Designing a Minibinder Against a Cytophagales Acyltransferase

The target is an acyltransferase from Cytophagales, possibly a single domain of the full protein: MGMIRNLANGIGITNAIFDSFHPISKTMLRGILYKAYLKKCGWATSIDKYVTILGADAVEIGSYCGVNSFVHIWGHNGVSIGDRVMIASHVAITSLTHDYTAASMRFSTPLGDKIFIQDDVWIGSHAVIMPGVSIGKGAVIGAGSVVTKNIPAYAVAIGTPARIVKYRPFPIKDNTPVTV
The starting minibinder, which serves as the first reference, is: SMEEIKEDIYEYFKKIFGDLSREEFDELVSHFSPEVLEKLLKYAEETDPEDVDDEELDKVVDDQMEKDKKQ
Every structure and every binding outcome here is computed, scored from model-built interfaces rather than measured at the bench.

After G18F+L28F, does the binder bind the target more or less avidly?

Prediction: Less avidly, it seems. The mutant is plainly worse, and the reference stands. G18 is in the loop after the binder's first helix, and L28 is in its second helix. One edit puts a bulky aromatic ring where there was no side chain; the other swaps a branched aliphatic chain for a ring. Neither the reference nor the mutant settles into a trustworthy placement on the target, so contacts can't explain the drop, and the two edits can't be told apart here.

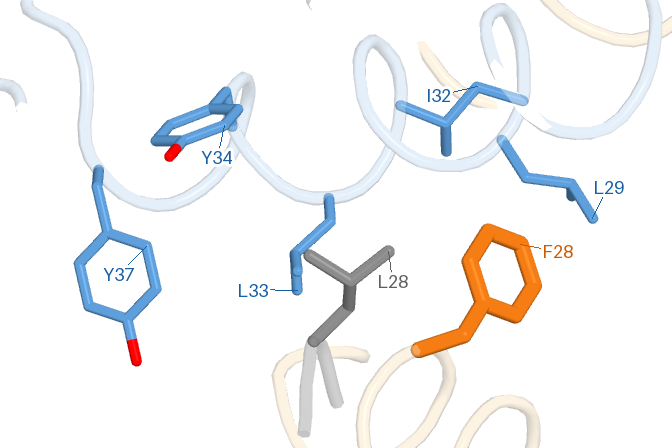
Close-up of L28F on the binder, with the old side chain in gray, the new one in orange and target residues L29, I32, L33, Y34 and Y37 in blue. The close-ups each come from a single predicted structure, whose polar contacts are dashed; a bond that most other predictions lack is treated as absent in the text.

Now take one of those edits alone. Explain what L28F does to the binding of the binder.

Prediction: It impairs binding. This single edit is enough to make the mutant worse than the unchanged reference, which is kept. Leucine and phenylalanine are both greasy, so greasiness alone doesn't settle the matter; the ring's different size and shape may be what doesn't suit helix 2. That is only an inference, since the model still gives no dependable contacts for this residue, before or after. What G18F adds to the earlier pair remains unknown.

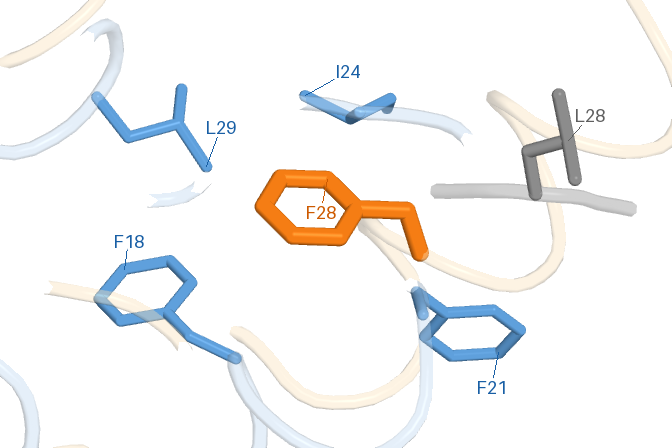
Close-up of L28F with the old binder laid onto the new pose, showing target residues F18, F21, I24 and L29.

Is binding lost with I16L+F25S?

Prediction: Yes, binding declines. The mutant is worse, and the reference carries on unchanged. I16 sits in the binder's first helix and F25 in its second. I16L is a gentle edit, one aliphatic chain for another of the same size. F25S is drastic: a large aromatic ring gives way to a small polar group. It's tempting to blame the serine, but the edits came together, and without a reliable pose there are no contacts to decide between them.

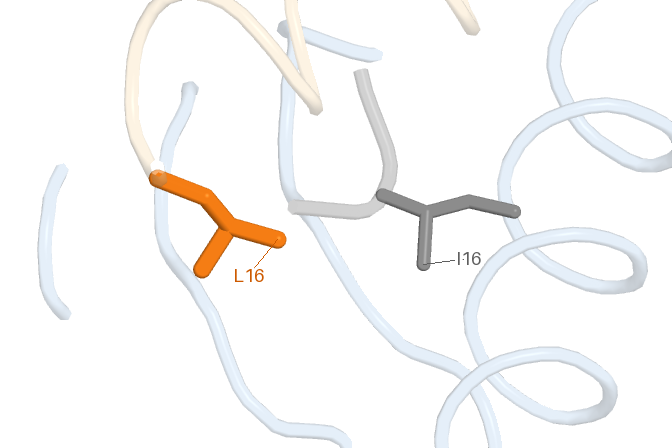
Close-up of I16L with the old binder laid onto the new pose; no target residue lies near enough to be drawn.

After E27A+E50D, does the binder bind the target more or less avidly?

Prediction: Less avidly, it seems. The mutant ranks below the reference, which is retained. E27, in helix 2 of the binder, loses its negative charge and most of its side chain on becoming alanine. E50, in a loop, keeps its charge as aspartate but on a shorter chain. Losing an acid could matter if a basic or polar target residue were nearby, yet the modelled complex is too uncertain to name a partner. The result belongs to the pair.

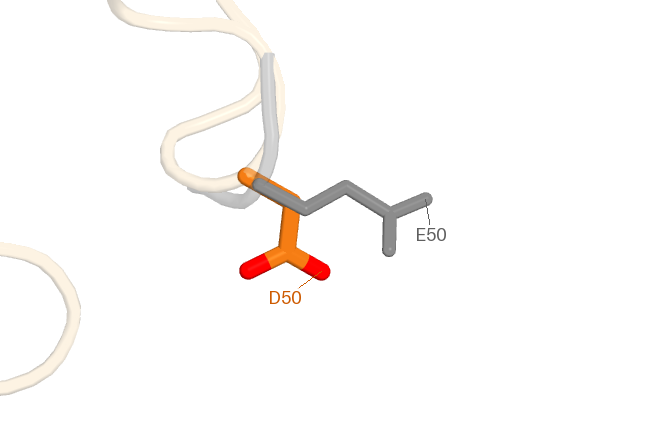
Close-up of E50D with the old binder laid onto the new pose; no target residue lies near enough to be drawn.

Explain what D58L does to the binding of the binder.

Prediction: It impairs binding. This edit stands alone, so the loss is its own, and the reference keeps D58. The residue belongs to the binder's fourth helix. Leucine is somewhat larger than aspartate, but the main change is from a negative charge to a greasy chain. The fall hints that an acid is useful here, though the model offers no firm contact at this position to show what the acid would be doing.

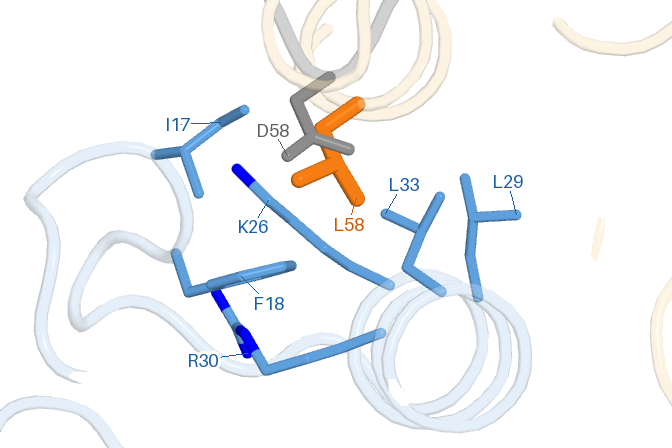
Close-up of D58L with the old binder laid onto the new pose, showing target residues I17, F18, K26, L29, R30 and L33.

Is binding lost with D62F?

Prediction: No, it's preserved. The mutant ranks about level with the reference, and the edit isn't carried forward. D62 is one helical turn beyond D58, in the same helix of the binder. Here too an acid becomes a greasy side chain, this time a large aromatic one, yet the computed binding hardly moves. With no settled interface in either model, the contacts can't say why this position tolerates the swap.

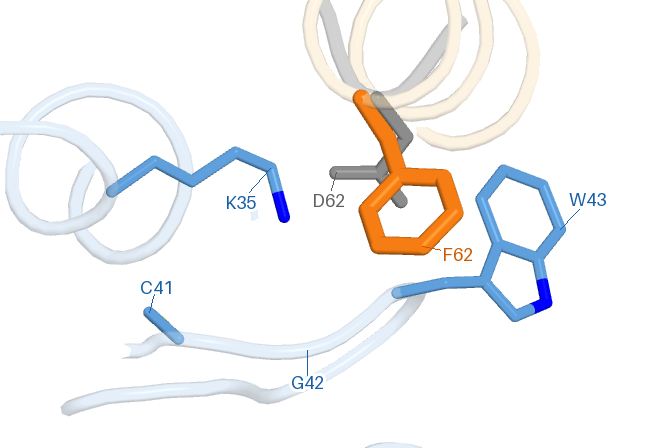
Close-up of D62F with the old binder laid onto the new pose, showing target residues K35, C41, G42 and W43.

After L28Y+P49M, does the binder bind the target more or less avidly?

Prediction: Less avidly, it seems. The mutant is worse, so the reference still has L28 and P49. Tyrosine brings helix 2 an aromatic ring with a polar hydroxyl. In the loop, methionine replaces proline, giving up a rigid residue for a flexible one. Since L28F alone was also unfavorable, an aromatic ring at position 28 is a reasonable suspect, but P49M may share the blame. No dependable contacts are available to test the idea.

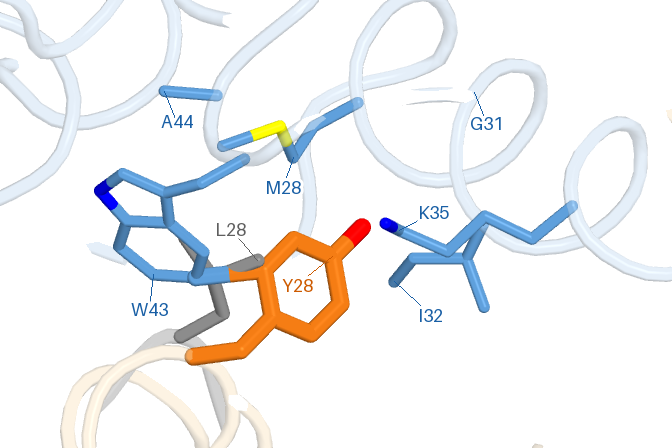
Close-up of L28Y with the old binder laid onto the new pose, showing target residues M28, G31, I32, K35, W43 and A44.

Explain what I16V+G18L does to the binding of the binder.

Prediction: It impairs binding. The mutant falls short of the reference, which is unchanged. I16V merely trims an aliphatic side chain at the end of helix 1. G18L is the bolder edit, giving a loop glycine a sizeable greasy chain. Glycine allows a backbone more freedom than other residues do, so replacing it may strain the loop. That remains a guess: the edits weren't separated, and the modelled placement is again too vague to yield contacts.

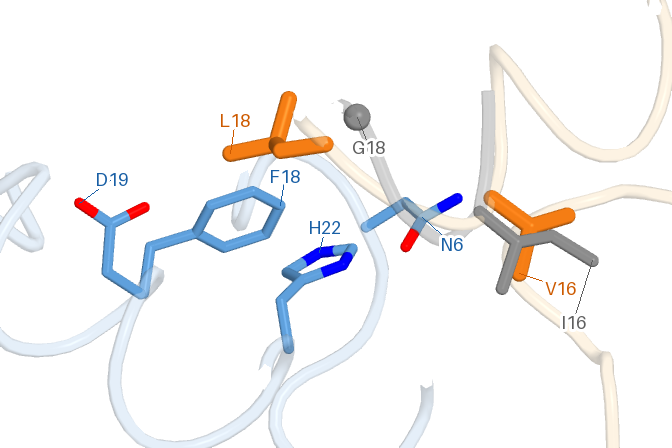
Close-up of I16V and G18L with the old binder laid onto the new pose, showing target residues N6, F18, D19 and H22.

Is binding lost with F17E+E55D?

Prediction: No, it's gained. The mutant is better and becomes the new reference. F17 is in the loop after helix 1, and E55 is in helix 4. Neither had a trustworthy contact before. Now the binder's E17 lies against K26, L29 and R30 of the target and forms a salt bridge with R30, while its D55 rests against the target's W43. An acid beside two basic residues is a likely reason for the gain, but the credit belongs to the pair.

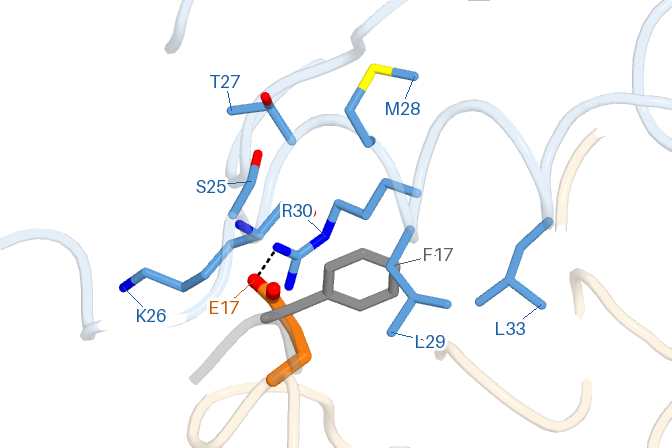
Close-up of F17E on the binder, showing target residues S25, K26, T27, M28, L29, R30 and L33.

After E17T+L57F, does the binder bind the target more or less avidly?

Prediction: Far less avidly, it seems. The drop is large, and the reference keeps both E17 and L57. Before the edits, E17 holds its salt bridge with the target's R30, and L57, in helix 4, sits against the target's I32. Afterwards the model has no reliable placement for either residue. Threonine carries no charge, so it can't replace that salt bridge, which probably contributes to the loss. How much L57F contributes is unresolved.

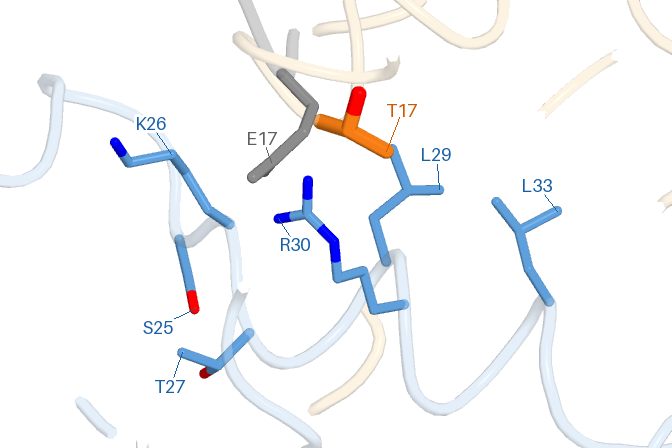
Close-up of E17T laid onto the earlier design's pose, showing target residues S25, K26, T27, L29, R30 and L33.

Explain what D54F does to the binding of the binder.

Prediction: It enhances binding. The mutant is better and becomes the reference. Position 54 is in helix 4 of the binder. The old aspartate touches only M28 of the target; the new phenylalanine covers both M28 and L29. A greasy ring suits those two greasy side chains better than a charged group does, which plausibly accounts for the gain. Next door, the binder's D55 also picks up a hydrogen bond to the target's W43.

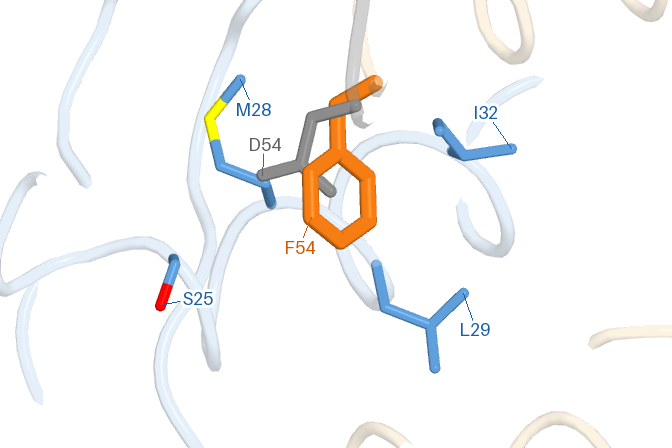
Close-up of D54F on the binder, showing target residues S25, M28, L29 and I32.

Is binding lost with D58E?

Prediction: No, it's gained. The mutant is better and takes over as the reference. In the previous one, D58 forms a salt bridge with the target's K35, a hydrogen bond to the backbone of A44, and packing contacts with I32, K35 and W43. E58 keeps all of these and adds a salt bridge with R5. The same charge on a longer side chain probably helps it serve both basic residues. There is a cost elsewhere: D55 loses its hydrogen bond to W43, and V61 its contact with K35.

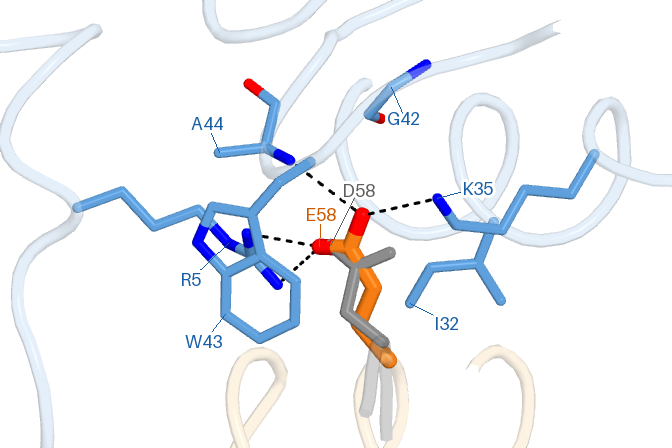
Close-up of D58E on the binder, showing target residues R5, I32, K35, G42, W43 and A44.

After M65Y, does the binder bind the target more or less avidly?

Prediction: Far less avidly, it seems. This one edit causes a large drop, and the reference keeps M65. The residue is near the end of helix 4, where methionine lies against both K35 and A36 of the target. Tyrosine retains only A36. The bulkier, more rigid ring may fit this spot poorly, but one lost contact seems a thin explanation for so steep a fall.

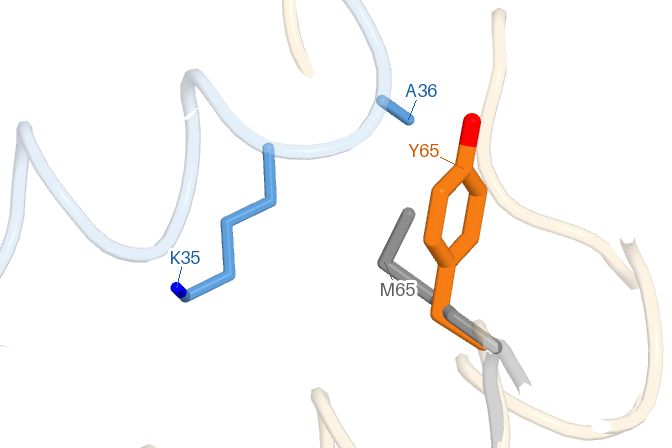
Close-up of M65Y on the binder, showing target residues K35 and A36.

Explain what H31Y+F32Y does to the binding of the binder.

Prediction: It impairs binding. The mutant is worse, and the reference stands. H31, at the end of helix 2, touches the target's A36 and Y37, and Y31 does the same. F32, in the loop that follows, packs against L33 and A36; Y32 keeps A36, loses L33, and gains a hydrogen bond to the backbone of I32. Giving up a greasy contact with L33 may outweigh that new bond, though the trial doesn't separate the two edits.

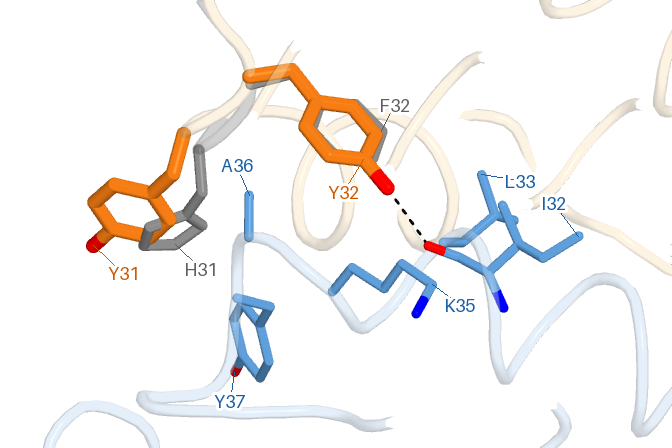
Close-up of F32Y and H31Y on the binder, showing target residues I32, L33, K35, A36 and Y37.

Is binding lost with E7Q+I16L?

Prediction: No, it's preserved. The mutant and the reference come out about equal, and the reference is kept. Both positions are in helix 1. E7 has no lasting contact with the target, and neither does Q7, so removing its charge costs little. I16 has none either, and L16 only grazes the target's L29. Edits this far from the action would be expected to change little.

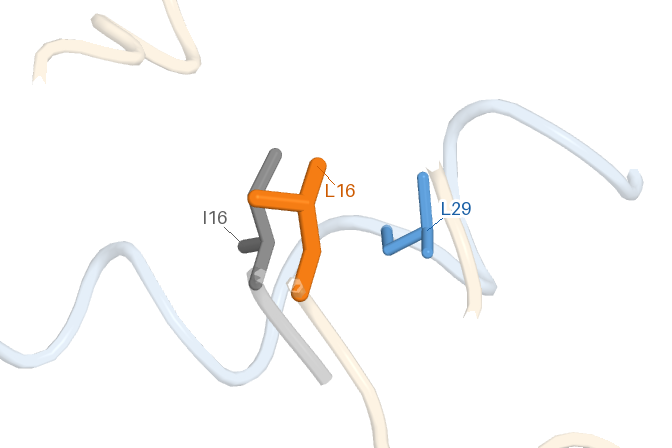
Close-up of I16L on the binder, showing target residue L29.

The overall best is therefore the reference that came out of D58E, which differs from the start by F17E, D54F, E55D and D58E. It is predicted to be far better than the starting design, with a confidently modelled interface: SMEEIKEDIYEYFKKIEGDLSREEFDELVSHFSPEVLEKLLKYAEETDPEDVDFDELEKVVDDQMEKDKKQ

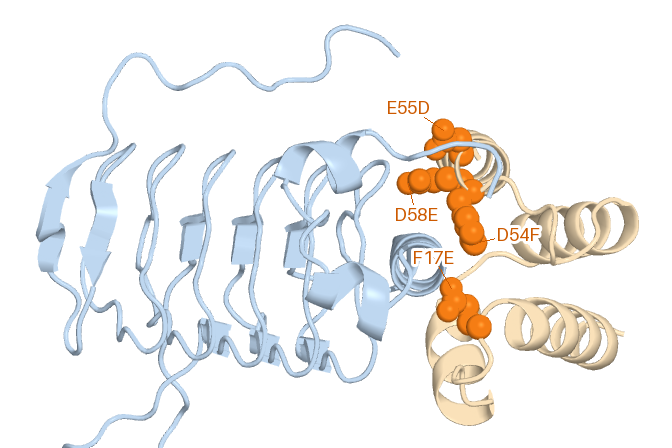
The whole final complex, with the target in pale blue, the binder in pale orange and the side chains that differ from the start as orange spheres.

What, then, does this target want from a binder? The predictions favor acids facing its basic residues. In the final model, the binder's D19 and E24 pair with the target's R30, D55 and E58 with R5, and E58 and D62 with K35. Position 58 gives the clearest lesson: leucine hurts, aspartate serves, and glutamate does better. E17 now rests against K26 and no longer shows its salt bridge with R30, so its exact role is less certain. D62 is a caution too, since D62F changed little when tried on the starting design.

Between those charges, the predictions favor greasy side chains. The binder's F13, L20, L28, F32, F54, L57 and V61 cover a strip of the target that includes M28, L29, I32 and L33. At 54, phenylalanine beats aspartate. At 28, leucine is the safer choice, since phenylalanine alone does harm. At 65, methionine is much preferred to tyrosine.

What should be avoided? Trading the acid at 58 for a greasy chain, and assuming that a larger aromatic ring always helps. Filling G18, removing E27 or adding a hydroxyl at F32 also looks unwise, but those edits were tried only in company, so the warnings are weaker.